The target is an OB domain-containing protein from a Hadesarchaea archaeon.

Target sequence: MHRRERRPAVEKRIRDLGLEDTWVRVVGTVTKKGEADFLLQDGEGDTITVFVDEPELLSEVREGSKVRVFGTHLRDGERREIRAEIVQNLKGLDLKLYREAIEEMEKLRKAAGLT

Starting binder sequence: SLLMILKKLFVLMKYNQGLKPVTEEMKEDQEEDREDIKKVLKYVKSQYPNPSKDQQKVIDMHEKILEEEDPEEIEEGIEKLEEAIEELEEIEAQ

Folding the sequences together gives this model.
Amino acid sequence: MHRRERRPAVEKRIRDLGLEDTWVRVVGTVTKKGEADFLLQDGEGDTITVFVDEPELLSEVREGSKVRVFGTHLRDGERREIRAEIVQNLKGLDLKLYREAIEEMEKLRKAAGLT
Amino acid sequence: SLLMILKKLFVLMKYNQGLKPVTEEMKEDQEEDREDIKKVLKYVKSQYPNPSKDQQKVIDMHEKILEEEDPEEIEEGIEKLEEAIEELEEIEAQ
Repeated sequence: MHRRERRPAVEKRIRDLGLEDTWVRVVGTVTKKGEADFLLQDGEGDTITVFVDEPELLSEVREGSKVRVFGTHLRDGERREIRAEIVQNLKGLDLKLYREAIEEMEKLRKAAGLT
Repeated sequence: SLLMILKKLFVLMKYNQGLKPVTEEMKEDQEEDREDIKKVLKYVKSQYPNPSKDQQKVIDMHEKILEEEDPEEIEEGIEKLEEAIEELEEIEAQ
């Protein structure tokens, strides 16, 4: 079996994306939507520009939509961007509660000695 | 509080386990998340050895979903768990 080209993405906050994070997964709110791009704002308030090659990936996405994006993280000068392959609509997501859940999970992992 | 921890674990379950995977990467992400939640829930149970009957019901429902492999059963379980959490919230909101 061939080695996978990329490992499964771990969900990260935008501020935690490093230059070596090439295949990424980010959750946030859609703002400033275009036909083939949008600005994604996560629960910490940080933003990143998302582009899609196929505008139909955004057909059910509106400003205010909560989404999870899977894609390639690229640096464009000082700006970071994601070339998304998947945009998953998280209808009904309370982003504040979701962020708090991630934080609680991190705390519990540390308390349990799992990290 | 145990209720708030269970609510937060449920949010992760709903939006990580309750969505049907479209790619192999998503399937693998779900499995990592599932195992992570299992380990954390085991720890939470050790820290709260005397849950109320209503709290225990919610814990058991989390565990049942975490062991289920059938996507339709997982989706149904999440819907029932959401209702149970809302009921637990009402009980504890006195």

All structures and binding outcomes here are computer predictions, not measurements.

## Round 1: V11->M and Y15->Q

With V11->M and Y15->Q in helix 1, the binder is predicted to bind far more weakly than the starting design. Binder Y15 lies against target L90 and L93 and hydrogen-bonds to R68 and the backbone of K91, G92 and L93. Glutamine touches target L93 and Y98 but makes none of those bonds, while binder M11 stays against target Y98. Losing the tyrosine's network looks like the main cost, though the edits are not tested separately.

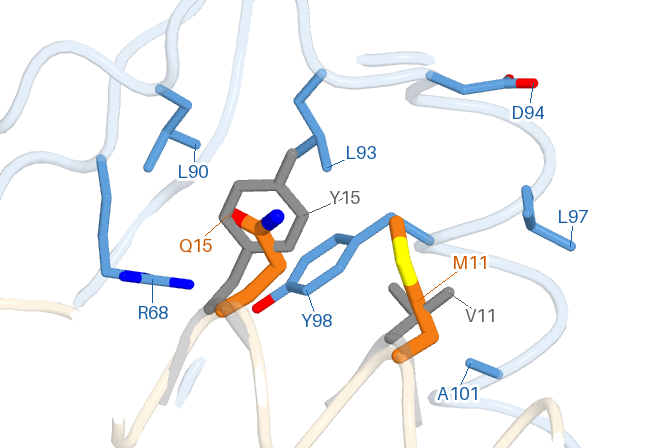
Y15->Q and V11->M, with old side chains in gray, new ones in orange, and target residues including R68, L93 and Y98 in blue. Only one of the repeated predictions is pictured each time, with dashes for its possible hydrogen bonds; a bond that most other predictions lack is treated as absent in the text.

## Round 2: D36->K

Computed against the starting design, D36->K is positive for binding, and it is carried forward. The helix 2 aspartate touches target M105 and forms a salt bridge with R109, whereas lysine simply rests against R109. Binder D29 also picks up target F70. Trading a salt bridge for neighboring positive charges would normally look unfavorable, so the local contacts do not explain the gain.

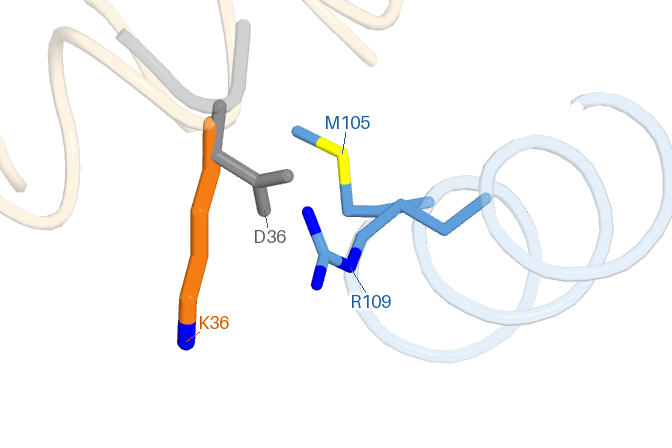
D36->K beside target M105 and R109.

## Round 3: K36->M

With K36->M, modelled engagement with the target fades relative to the best design so far. Methionine keeps the contact with target R109 and adds L114, but binder V40 loses its own contact with target R109. The extra hydrophobic contact apparently does not make up for removing lysine, and K36 stays.

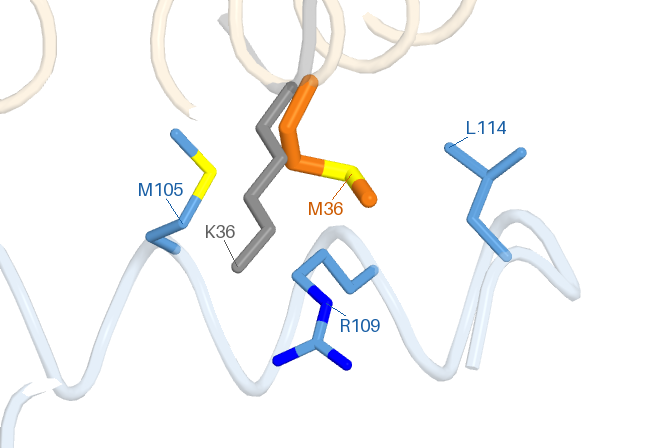
K36->M with target M105, R109 and L114.

## Round 4: L12->E and K36->E

Under L12->E and K36->E, predicted binding is severely impaired. Binder L12, in helix 1, sits among target Y98, A101, I102 and M105, and glutamate finds no stable contact there. Binder E36 forms a salt bridge with target R109, but binder N16 and D29 lose polar contacts. A charge facing that hydrophobic patch is a plausible cause, although giving up K36 may also contribute.

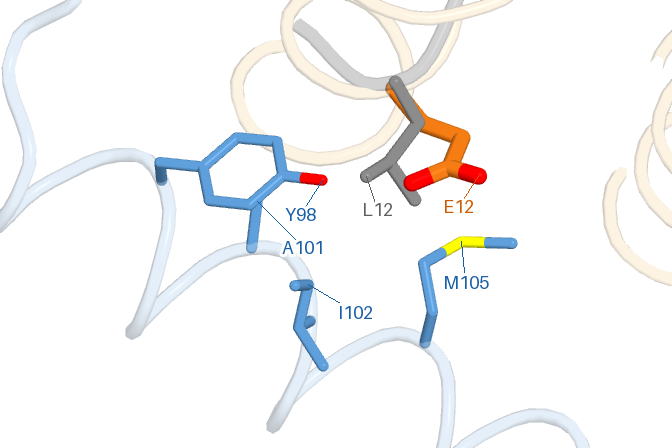
L12->E facing target Y98, A101, I102 and M105.

## Round 5: I5->L and Y43->D

The variant with I5->L and Y43->D is expected to show weaker binding than the best design so far. In helix 2, binder Y43 covers target L108, A111 and A112, while the short, charged aspartate only grazes L108. Binder L5 settles against target E104, but this probably cannot repay the lost nonpolar coverage.

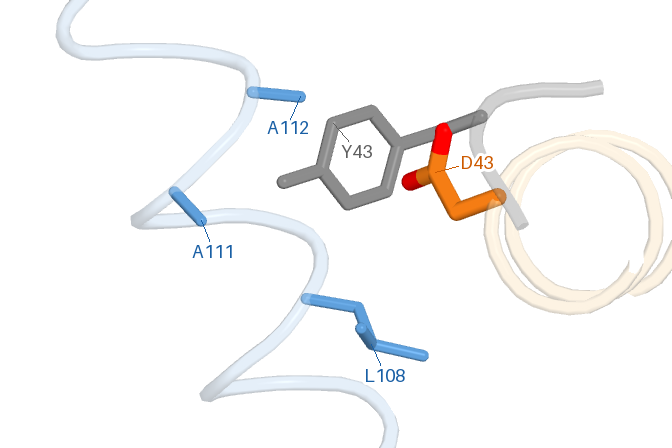
Y43->D near target L108, A111 and A112.

## Round 6: E28->R and V44->G

For E28->R with V44->G, both in helix 2, the computed outcome is strongly negative for binding. Arginine relieves the like-charge pairing of binder E28 with target E5, yet merely brushes target R6, itself positive. Glycine gives up valine's contact with target L108, and binder V11 and I37 lose packing too. Because glycine tends to destabilize helices, a looser helix 2 is one possible reading, but either edit could matter.

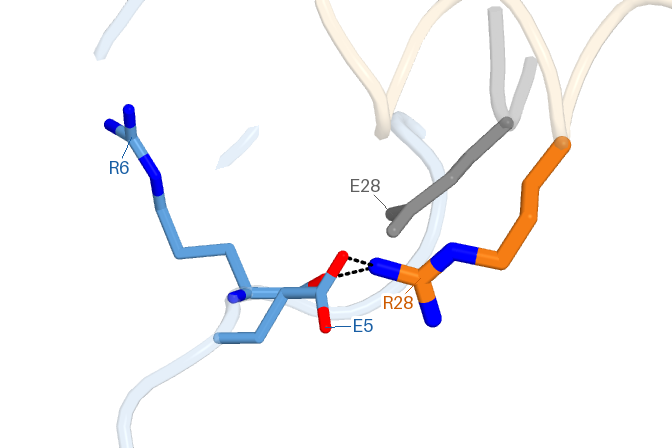
E28->R beside target E5 and R6.

## Round 7: L12->F and N16->Q

With L12->F and N16->Q in helix 1, modelled engagement fades sharply. Phenylalanine retains target I102 and M105 but loses Y98 and A101. Glutamine exchanges the hydrogen bond to target R68 for bonds to R25 and Y98. Between the two edits, binder Y15 loses its bonds to the backbone of target G92 and L93, suggesting that one or both larger side chains unseat it.

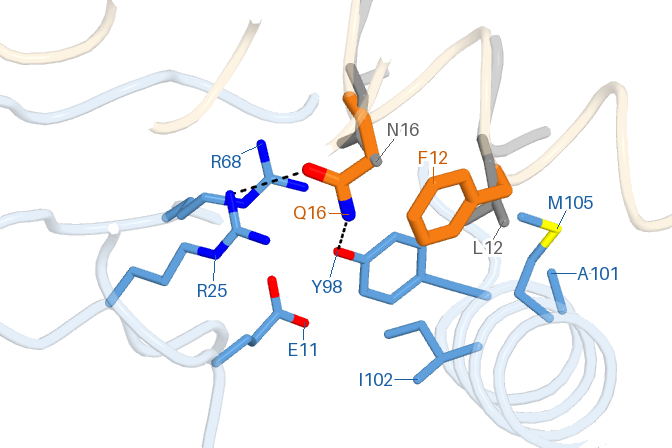
L12->F and N16->Q among target residues including R25, R68, Y98, I102 and M105.

## Round 8: L9->F

Predicted binding under L9->F is roughly preserved, and the edit is not kept. This helix 1 leucine hardly reaches target M105, whereas phenylalanine lies against both M105 and L108. Binder N16 gains a hydrogen bond to target Y98, while binder V11 loses target A101. There seems to be room for a ring here, without a net benefit.

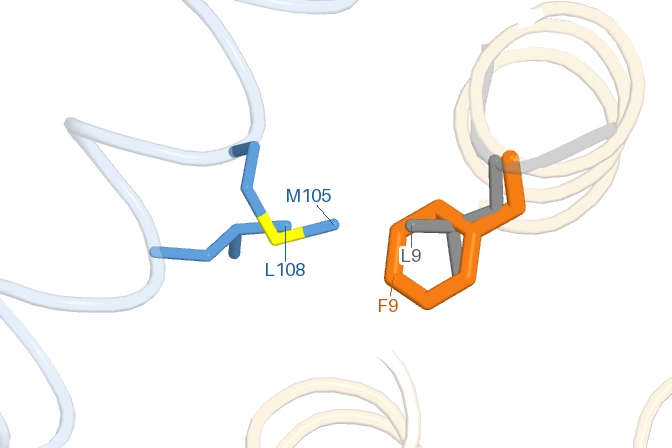
L9->F beside target M105 and L108.

## Round 9: M26->I and K64->E

The variant with M26->I and K64->E is predicted to show stronger binding than the best design so far, and both edits are carried forward. In the loop before helix 2, methionine touches target F70 and I86, while isoleucine keeps only F70. Binder L19 and T23 also lose contacts, and position 64, in helix 3, has no persistent target contact before or after. A more constrained loop or a shift in overall charge might help, but the contacts do not account for the gain, and neither edit can take sole credit.

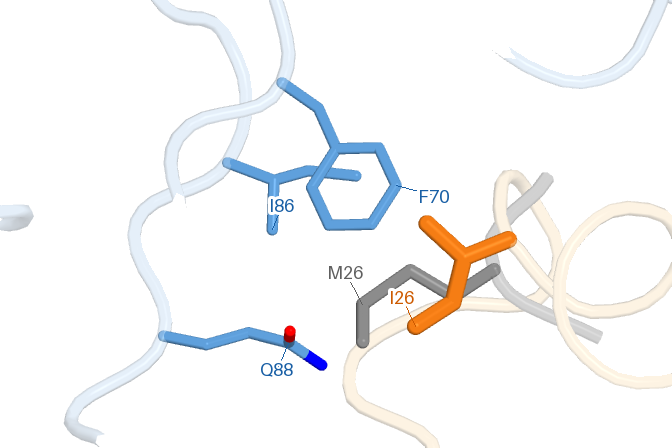
M26->I with target F70, I86 and Q88.

## Round 10: V22->I and E25->Q

Computed against the best design so far, the loop edits V22->I and E25->Q are about flat for binding, and neither is kept. Binder position 22 makes no lasting target contact with either side chain. At binder position 25, a hydrogen bond to target E85 replaces packing against I86, apparently an even trade.

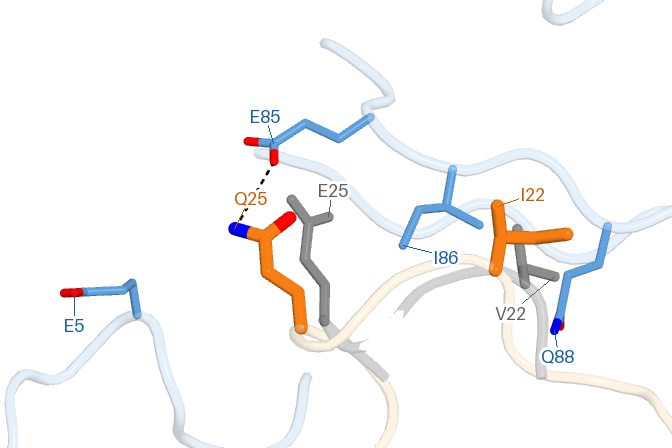
E25->Q and V22->I with target E5, E85, I86 and Q88.

## Round 11: K36->F

The K36->F variant's predicted engagement falls steeply. Where lysine touches only target R109, the ring also reaches M105 and E106. Further along helix 2, however, binder I37 loses target M105 and binder V44 loses target L108. The ring may win its contacts at the expense of the helix's fit.

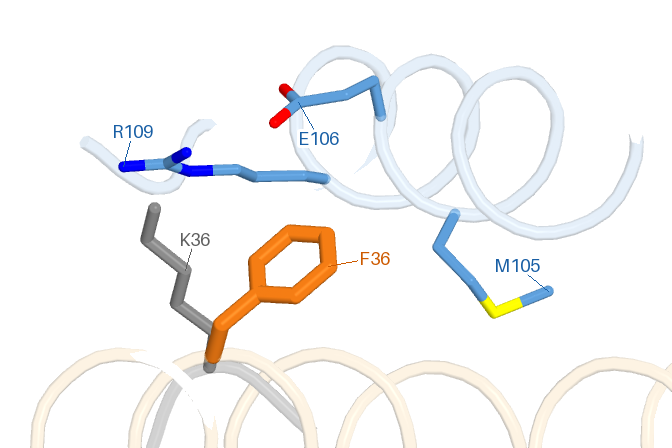
K36->F against target M105, E106 and R109.

## Round 12: K36->W

Under K36->W, modelled binding is greatly impaired. Tryptophan adds target M105 to the R109 contact, and binder I37 and V44 lose the same packing as with phenylalanine. Seeing this with two aromatics strengthens the inference that a bulky ring here disturbs how helix 2 sits.

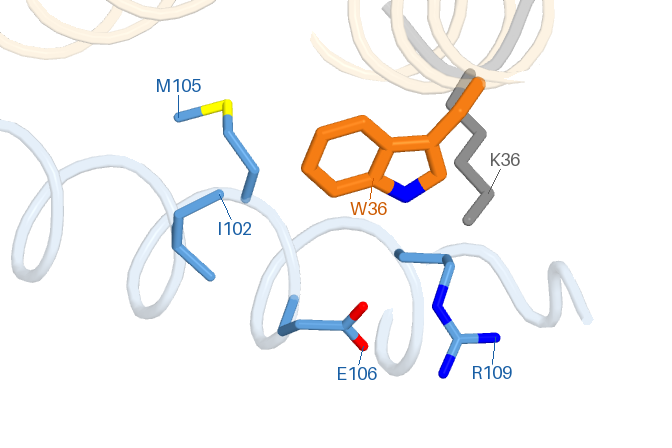
K36->W with target I102, M105, E106 and R109.

## Round 13: I26->E

The I26->E variant is predicted to show weaker binding than the best design so far. Glutamate leaves target F70 to touch I86 and hydrogen-bond to Q88. Nearby, binder D29 loses its contact with target P8 and its bond to the A9 backbone. A nonpolar residue against target F70 may position this stretch of the binder better.

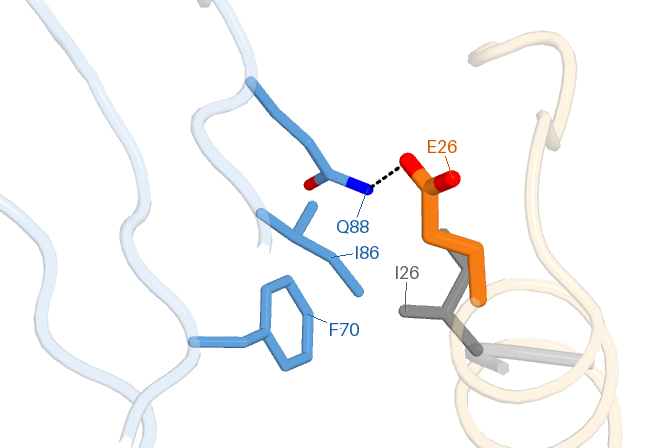
I26->E near target F70, I86 and Q88.

## Round 14: I26->E and V44->I

Pairing I26->E with V44->I gives a computed outcome that is negative for binding. Binder E26 again trades target F70 for I86 and Q88, and binder D29 suffers the same losses. Binder I44 touches target L108 just as valine does, while binder I37 loses target M105. The extra carbon at position 44 brings no evident rescue.

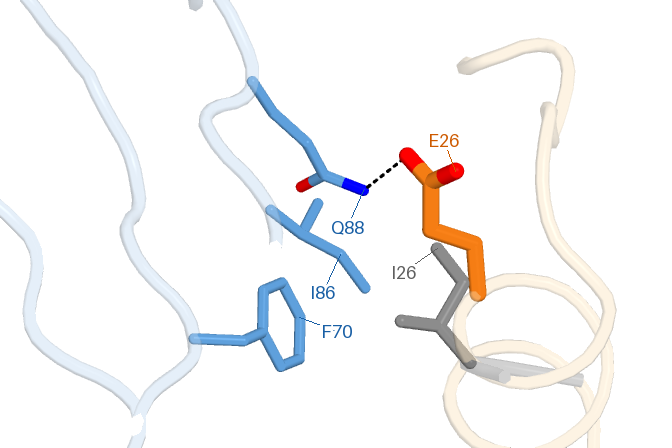
I26->E in the two-edit variant, with target F70, I86 and Q88.

## Round 15: E25->Q and D29->V

With E25->Q and D29->V, engagement is predicted to weaken. Binder Q25 keeps target I86 and adds W23. Valine, in helix 2, touches target P8 and R25, but loses F70 and the aspartate's hydrogen bond to the A9 backbone. Since E25->Q is tolerated alongside V22->I in round 10, D29->V is the likelier cause.

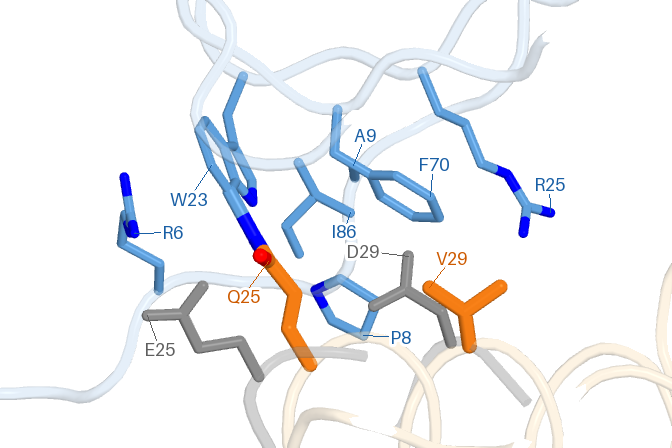
D29->V and E25->Q among target residues including P8, A9, W23, R25, F70 and I86.

## Round 16: K36->D

Predicted binding under K36->D is impaired, so lysine stays. Aspartate recovers the starting design's contact with target M105 and salt bridge with R109, while binder V40 loses target R109. This reversal agrees with round 2: a salt bridge alone does not make a side chain the better choice.

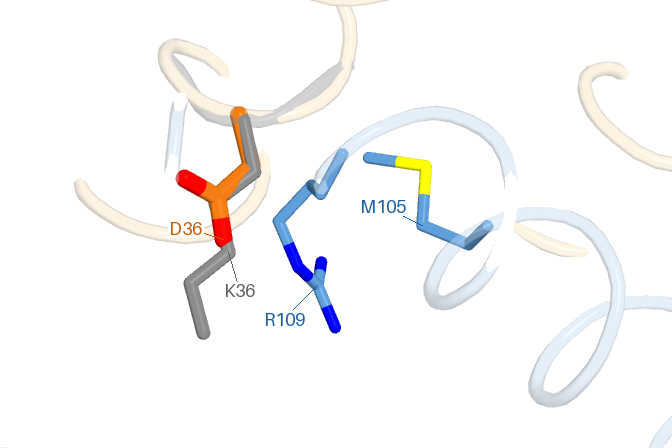
K36->D beside target M105 and R109.

## What the target wants

The best design overall carries M26->I, D36->K and K64->E, and is predicted to bind far better than the starting design, with a confidently modelled interface.

Final binder sequence: SLLMILKKLFVLMKYNQGLKPVTEEIKEDQEEDREKIKKVLKYVKSQYPNPSKDQQKVIDMHEEILEEEDPEEIEEGIEKLEEAIEELEEIEAQ

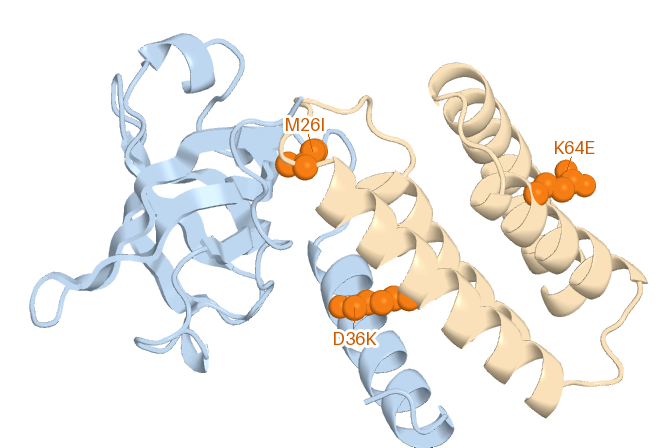
The whole final complex, with the target pale blue, the binder pale orange, and side chains that differ from the start as orange spheres.

In binder helix 1, the predictions favor leucine at 12, fitted to target Y98, A101, I102 and M105, and tyrosine at 15, bonded to the target backbone from K91 to L93. Around them, binder K8 pairs with target E104, binder V11 lies on target L97 and Y98, and binder N16 bonds to target R68. In helix 2, binder I37, V40, Y43 and V44 provide nonpolar cover around target M105 and L108, and binder D33 pairs with target R25. These preferences rest on modelled contacts and paired edits, so their individual weights are uncertain.

Single edits speak more directly, favoring isoleucine over glutamate at binder position 26, against target F70, and lysine over aspartate, methionine and especially aromatics at binder position 36. Binder D29 also seems worth keeping for its bond to the target A9 backbone. The predictions disfavor variants that put acidic residues on the target's hydrophobic patches, enlarge binder positions 12 and 16 together, or include glycine at binder position 44. Added contacts tend to bring no predicted benefit when established ones are lost along the way.